Designing an antibody Fv against the Abi-like protein of Helcococcus kunzii

An arginine, long and positively charged, marked one loop of the Abi-like protein from Helcococcus kunzii. Aspartates lay close by, and a stretch rich in asparagine ran into a neighbouring helix. An antibody Fv was varied against this site, with a script choosing the swaps and each candidate built on the running best. All structures and effects on binding were computed, not measured, and may be mistaken.

Target sequence: MELKEPLNFDKQINRLKEHKLRIDDPDYAKSILKEINYYRFTGYALEFRKNKCDSNFIDNTNFNMIYDIYRFDEDLRLLLLEYLLKIEIYYRTQIS

Starting design: VH: QVQLLQSGAELVRPGSSVKISCKASGYIFTHFEMHWVKQRPGQGLEWIGQIRPSVDYIHYNGNFRDKATLTADKSSSTAYMHLSSLTSEDSAVYFCARFSYDTNGFDYWGQGTLVTVSA VL: DIQMTQSPASLSVSVGETVTITCRASENIDDFLIWYQQKQGKSPQLLVYAANKLEDGVPSRFSGSGSGTQYSLKINSLQSEDFGSYYCQHVWILPFTFGAGTKLEIK

Structure prediction before any mutation:
């Protein structure tokens, strides 16, 4: 049985740089990857690749831009959850 | 149109502190980084640090870690820099500047705030 | 930290001349180099980004060049409005640092 070994955070940073992602603060980027993990981060990064066959990022793509998209998506999900909970409470009130 | 409007000149005594404001307009404040730059009279530019209002990220130049404190108020689109324990070495013009990911440079600057420290 | 060595510190030149300002980084900054112009009593203004790209509205007599650790700003056919101070800056890795500046004066 062969297990896929997770990259350490320094290797994750180097891999992103090798694909032309700009990282002006590697220590900060590592702290973010520890929080949300590499594969979730790269999932949000797909729109910034030159094309779907090229692993390199579009020119001027910055780690911070991708993290901002992650945070926007997270904030949107929390807002939508808030409204879904309000709708569910209203519906239950109408039934009773 | 993008505009960065800084608070007015300060004349202060050694050992005191000052808080400089930088009010942003004409863009979405939380979509950009705000940076601060020092310029002593007749001398060059020195980077102080940055703040990203969206995520509470702050990074200081080591030379300013014990001197400057950066904050931001998202509701008023205003960045602040607090300078403590002032000496004559702190007499300078201080700029806020917006960092753009499109250029990776400071595309808009405030008008500057003169701080004069004298006994 | 990356140090930026800018030369010359000052130039005294006439309108119509061509000048070159150089900037050397202490390590490779991969074209993450910015040039600013600062006129007397004003804020800096972005001239060139990514080592060789002109900001919108900057006259074509300005050009940036270089790579790795060596970069230059060239001003062809200098105009009276071009006098002032010029600064390079790297934006590669924090902290971002500036060159010491070049003061361009009328001869």
């Amino acid at each position: 049985m062969e297990l896929k070994e997770p990259l350490n955070f320094d290797k994750q940073i180097n891999r992103l740089k090798e694909h032309k992602l700009r990282i002006d603060d590697p220590d900060y980027a590592k702290s973010i990857l520890k929080e949300i993990n590499y594969y979730r981060f790269t999932g949000y990064a797909l729109e910034f690749r030159k094309n779907k066959c090229d692993s390199n990022f579009i020119d001027n793509t910055n780690f911070n831009m991708i993290y901002d998209i992650y945070r926007f998506d997270e904030d949107l999900r929390l807002l939508l959850l808030e409204y879904l909970l309000k709708i569910e409470i209203y519906y239950r009130t109408q039934i009773s | 149109q993008v505009q960065l409007l800084q608070s007015g000149a300060e004349l202060v005594r050694p050992g005191s502190s000052v808080k400089i404001s930088c009010k942003a307009s004409g863009y979405i404040f939380t979509h950009f980084e705000m940076h601060w730059v020092k310029q002593r009279p007749g001398q060059g530019l020195e980077w102080i640090g940055q703040i990203r209002p969206s995520v509470d990220y702050i990074h200081y130049n080591g030379n300013f870690r014990d001197k400057a404190t950066l904050t931001a108020d998202k509701s008023s689109s205003t960045a602040y820099m607090h300078l403590s324990s002032l000496t004559s070495e702190d007499s300078a013009v201080y700029f806020c500047a917006r960092f753009s990911y499109d250029t990776n440079g400071f595309d808009y600057w405030g008008q500057g705030t003169l701080v004069t420290v004298s006994a | 930290d990356i140090q930026m060595t800018q030369s010359p510190a000052s130039l005294s030149v006439s309108v119509g001349e061509t000048v070159t300002i150089t900037c050397r980084a202490s390590e490779n900054i991969d074209d993450f180099l910015i040039w600013y112009q600062q006129k007397q009593g004003k804020s800096p203004q972005l001239l060139v980004y990514a080592a060789n790209k002109l900001e919108d509205g900057v006259p074509s007599r300005f050009s940036g060049s270089g790579s790795g650790t060596q970069y230059s700003l060239k001003i062809n056919s200098l105009q009276s409005e071009d006098f002032g101070s010029y600064y390079c800056q790297h934006v590669w890795i924090l902290p971002f640092t500036f060159g010491a500046g070049t003061k361009l004066e009328i001869k």

Binder residues are labelled VH or VL and numbered sequentially along each chain, not by an antibody convention. In the starting model, VL met the loop holding that arginine, target R22, while VH reached target D25, Y28 and the stretch from N60 to R71.

1. The first candidate swapped Y to S at VH position 101, V to I at VL position 91 and F to M at VL position 96. Computed binding went down sharply. VH Y101 had lain against target N62, N64 and M65, the backbone of VL V91 had hydrogen-bonded to target R22, and VL F96 had rested on target D24. The candidate could not be placed reliably, so its contacts were unknown. Serine is too small to cover the same surface as tyrosine, a plausible cause, though the VL swaps may have contributed.

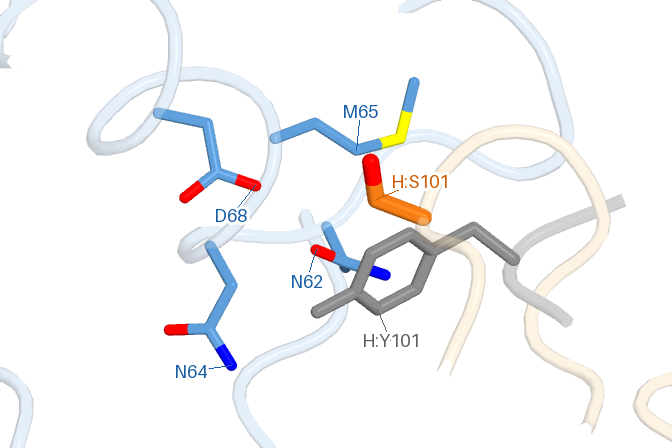
Y to S at VH position 101 near target N62, N64, M65 and D68, with the old side chain gray, the new one orange and target residues blue. In every panel, a dashed line is a polar contact in that particular model; a bond that most other predictions lack is treated as absent in the text.

2. Three swaps came together in VL CDR3: I to F at position 93, L to F at position 94 and F to H at position 96. Computed binding held about level, and the starting design stayed. VL F93 extended the old contact with target P26 to K17 and I23, while VL F94 kept the backbone hydrogen bond to target D24. VL H96 exchanged packing on target D24 for a hydrogen bond to R22. The additional contacts brought no evident net benefit.

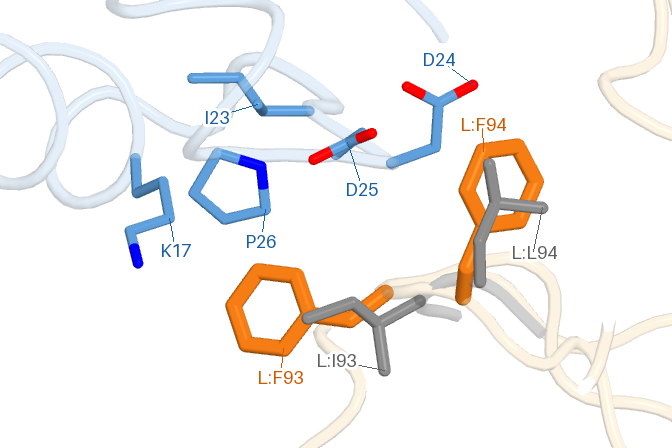
I to F at VL position 93 and L to F at VL position 94, with target K17, I23, D24, D25 and P26.

3. This candidate carried Y to W at VH position 101, N to H at VH position 104 and I to S at VL position 93. The result was a steep fall in computed binding, with no dependable model of the complex. The swaps altered the ring on target N62, N64 and M65, the amide bonded to target N60 and the side chain on target P26. Tryptophan and histidine may have been too bulky, but no swap could be blamed individually.

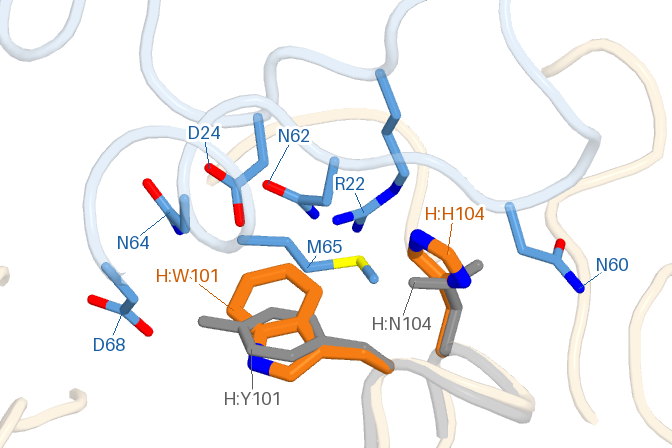
Y to W at VH position 101 and N to H at VH position 104, overlaid on the earlier pose near target R22, N60, N62, N64 and M65.

4. A single swap, S to K at VH position 54, left computed binding essentially unchanged and was not kept. The serine had only grazed target D68 and R71, and the lysine only grazed D68. Lysine can pair with aspartate, but no salt bridge appeared here.

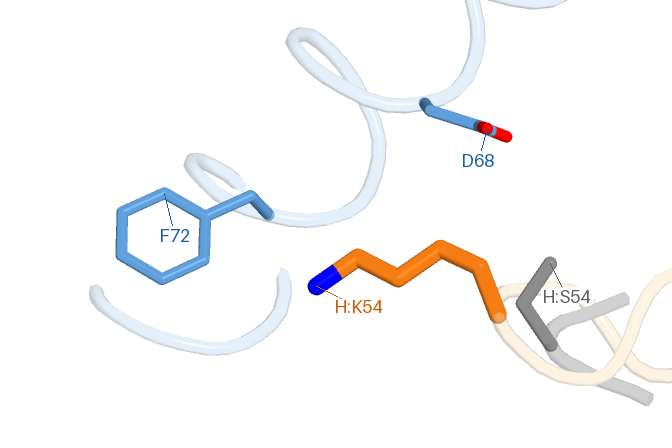
S to K at VH position 54, beside target D68 and F72.

5. Next, VH received S to G at position 54, F to M at position 99 and Y to R at position 101. Computed binding went down, and the candidate's placement was uncertain. Of the three old residues, only VH Y101 had made firm contact, with target N62, N64 and M65. Replacing its flat ring with a flexible, charged chain was a likely cause, though this swap was not tested alone.

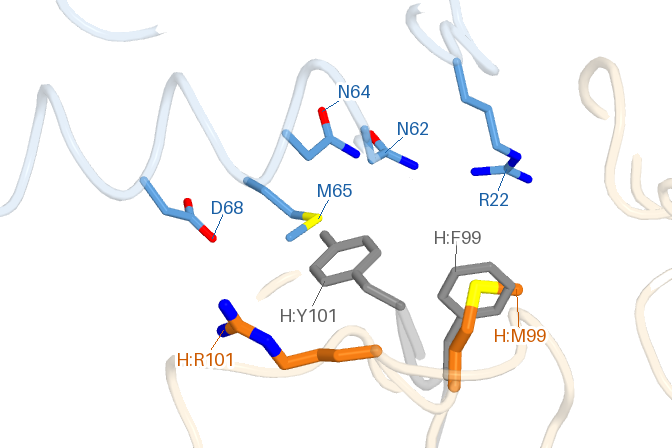
Y to R at VH position 101 and F to M at VH position 99, overlaid on the earlier pose with target R22, N62, N64, M65 and D68.

6. With E to K at VH position 33 and D to N at VH position 102, computed binding dropped a long way. VH E33 had sat near the like charge of target D24, so a lysine might have seemed attractive, but the glutamate had also hydrogen-bonded to target N64. VH D102 had bonded to target N60 through its backbone, which asparagine could in principle preserve. No trustworthy pose emerged, leaving loss of the bond to N64 as one possible explanation.

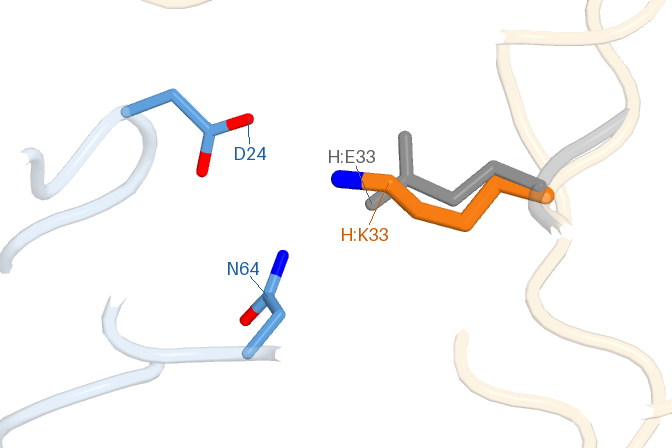
E to K at VH position 33, overlaid on the earlier pose beside target D24 and N64.

7. The lone swap F to Y at VL position 32 sent computed binding up, and this candidate became the running best. Both rings packed against target R22. Elsewhere, VH R52 gained a hydrogen bond to target N64, and VL L94 lost its contact with target D25. Tyrosine keeps an aromatic face for the arginine and adds a hydroxyl, which may suit these polar surroundings, although the contacts at this stage did not establish the reason.

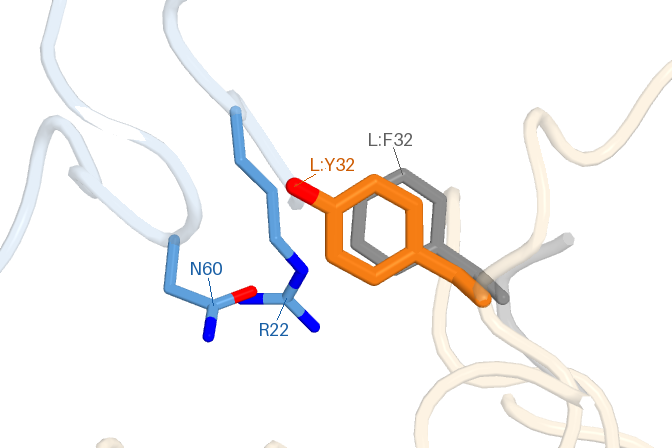
F to Y at VL position 32, with target R22 and N60.

8. Two VL swaps followed, E to L at position 55 and L to N at position 94. Up went computed binding, and both were carried forward. VL position 55 had no lasting target contact before or after. VL N94 gave up the leucine's packing on target D24 but retained the backbone-to-backbone hydrogen bond, and VH Q50 gained a bond to the same aspartate. A smaller, polar neighbour may have suited that charged residue, but the two swaps were never separated.

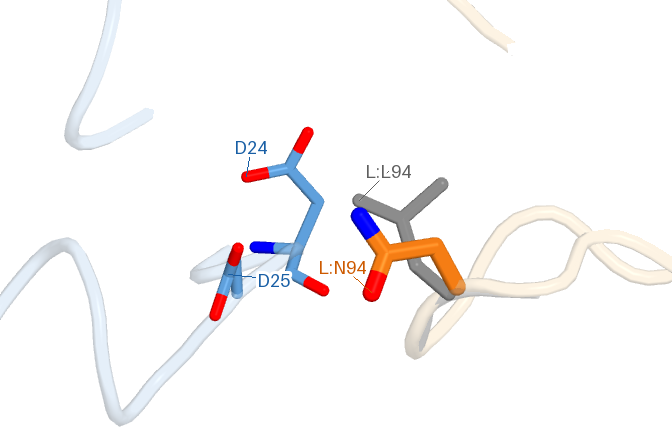
L to N at VL position 94, next to target D24 and D25.

9. VH CDR3 then took F to T at position 99, Y to D at position 101 and N to K at position 104. Computed binding fell far below that of the running best. In that design, VH F99 had packed on target R22, VH Y101 had covered target N62, N64 and M65, and VH N104 had hydrogen-bonded to target N60 and N62. The candidate had no convincing pose, perhaps because it shed two rings and put charges against largely neutral partners.

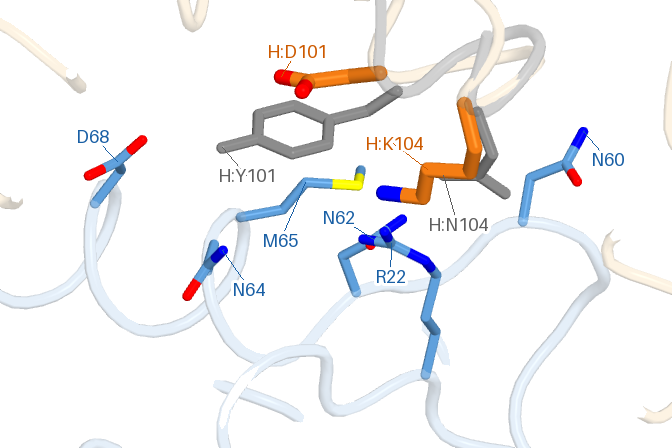
N to K at VH position 104 and Y to D at VH position 101, overlaid on the earlier pose near target R22, N60, N62, N64 and M65.

10. The only swap here was R to Q at VH position 52. It brought a large drop in computed binding and left the complex without a reliable pose. The arginine had formed a salt bridge with target D68, packed on target N64 and hydrogen-bonded to that residue, including its backbone. Glutamine can donate hydrogen bonds, but it is shorter and neutral, so the arginine's reach and charge probably mattered.

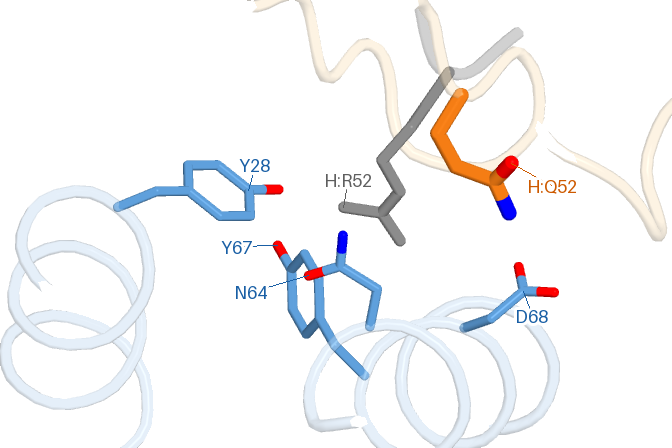
R to Q at VH position 52, among target Y28, N64, Y67 and D68.

11. V to I at VH position 55 was paired with Y to L at VH position 101. Computed binding went down heavily. VH I55 still met target R71 but not Y67, and VH L101 held target M65 while losing N62 and N64. Hydrogen bonds from VH E33, Q50 and S54 also disappeared, although VH N104 gained one to target R22. Leucine apparently suited the nonpolar methionine without replacing the ring's broad contact with the asparagines, but the isoleucine may have shared responsibility.

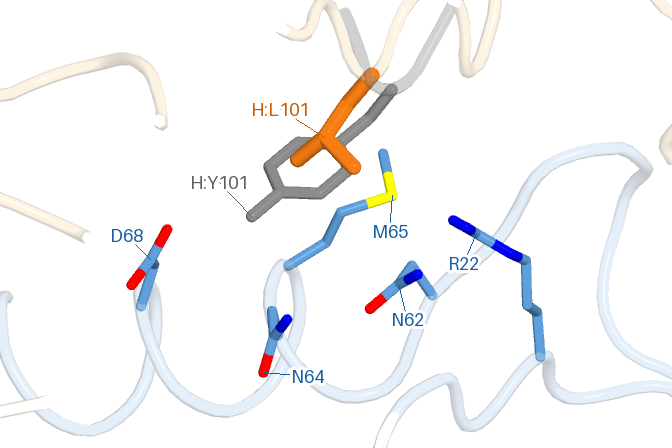
Y to L at VH position 101, with target R22, N62, N64, M65 and D68.

12. This candidate combined P to L at VH position 53, D to N at VL position 30 and F to L at VL position 96. Computed binding rose, making it the running best. VH position 53 stayed out of steady contact, VL N30 came lightly against target K17 and K20, and VL L96 left target D24 and just brushed R22. New hydrogen bonds involving backbone atoms joined VH S54 to target R71, and VH T103 and N104 to target N60. The gain may therefore have come indirectly, from loops settling differently, and could not be assigned to one swap.

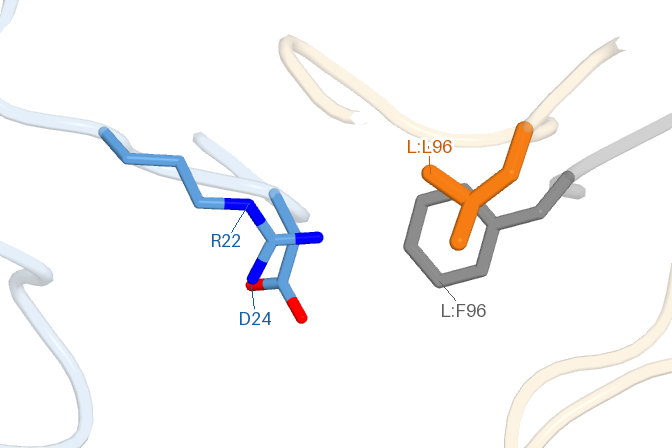
F to L at VL position 96, near target R22 and D24.

13. The swaps were F to Q at VH position 99, T to E at VH position 103 and W to F at VL position 92. A sharp decline in computed binding followed, and no pose could be trusted. VL W92 had spread across target K17, K20, L21 and R22, VH F99 had also leaned on R22, and the backbone of VH T103 had bonded to target N60. Less aromatic surface around the arginine was a reasonable suspect, as was the added charge near N60.

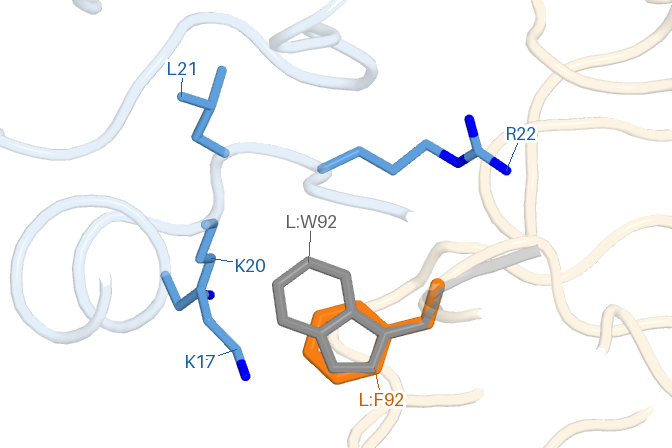
W to F at VL position 92, overlaid on the earlier pose with target K17, K20, L21 and R22.

14. F to W at VH position 99 and Y to W at VL position 49 produced no real change in computed binding, and neither was retained. VH W99 lay on target R22 as the phenylalanine had. VL W49, a framework residue, turned a glancing contact with target N60 into packing, but VL A50 lost its own contact there, so the effects may have cancelled.

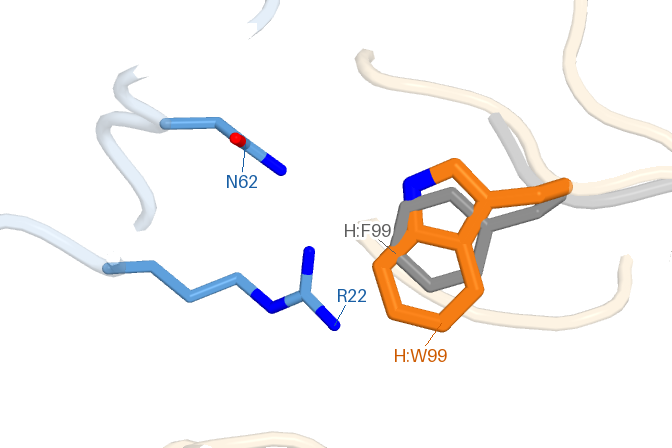
F to W at VH position 99, beside target R22 and N62.

15. After S to N at VH position 54 and F to L at VH position 99, computed binding stayed about the same, as did the running best. VH N54 reproduced the serine's hydrogen bonds to target D68 and R71. VL was unedited, while VH L99 only skimmed target R22, VH N104 packed on that arginine, and VH Q50 lost its bond to target D24. A ring at VH position 99 thus seemed dispensable in this setting.

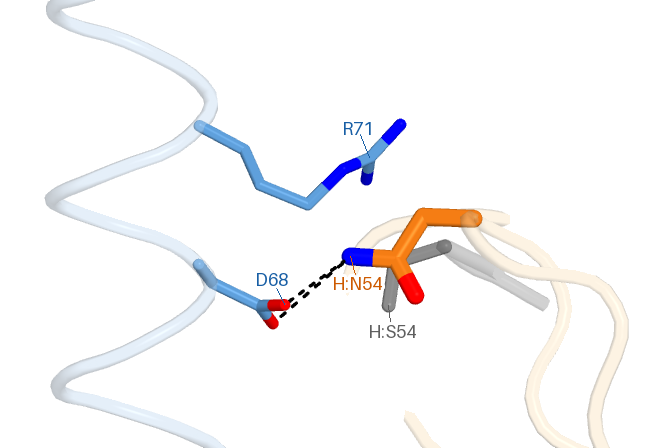
S to N at VH position 54, with target D68 and R71.

The best design overall was candidate 12, which carried P to L at VH position 53 and, in VL, D to N at 30, F to Y at 32, E to L at 55, L to N at 94 and F to L at 96. Its computed binding was far above that of the start, though the modelled interface was only moderately certain.

Final design: VH: QVQLLQSGAELVRPGSSVKISCKASGYIFTHFEMHWVKQRPGQGLEWIGQIRLSVDYIHYNGNFRDKATLTADKSSSTAYMHLSSLTSEDSAVYFCARFSYDTNGFDYWGQGTLVTVSA VL: DIQMTQSPASLSVSVGETVTITCRASENINDYLIWYQQKQGKSPQLLVYAANKLLDGVPSRFSGSGSGTQYSLKINSLQSEDFGSYYCQHVWINPLTFGAGTKLEIK

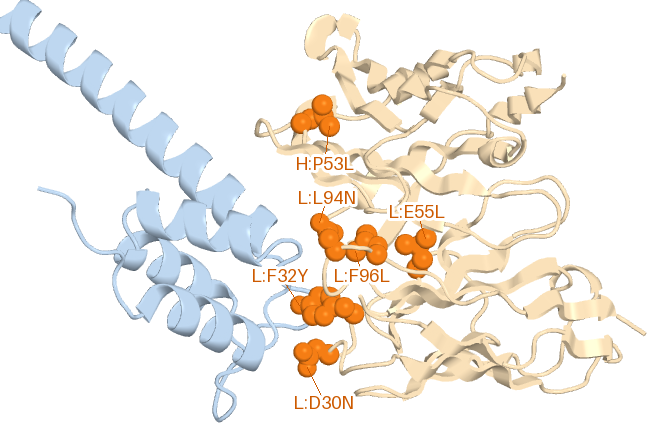
The whole final complex, with the target pale blue, the binder pale orange and side chains that differ from the start as orange spheres.

The predictions favored a long, positive side chain at VH position 52, spanning target N64 and D68, and tyrosine at VL position 32, the two preferences isolated by single swaps. In the final model, that tyrosine packed on target R22 and N60 and hydrogen-bonded to the backbone of target K20, R22 and T61. With less certainty, they favored tyrosine at VH position 101 over target N62, N64 and M65, tryptophan at VL position 92 along the R22 loop, and neutral or acidic hydrogen-bonding partners for the target's asparagines, namely VH N104 and VH E33. VL position 94 held target D24 through its backbone and accepted varied side chains, and VH positions 54 and 99 also allowed some choice, the latter among sizeable hydrophobic residues.

The predictions argued against glutamine in place of VH R52, against lysine at VH position 33 or 104, and against replacing VH Y101, although the lysines and tyrosine replacements were only tried alongside other swaps. Larger rings that merely added or shifted contacts offered no computed gain.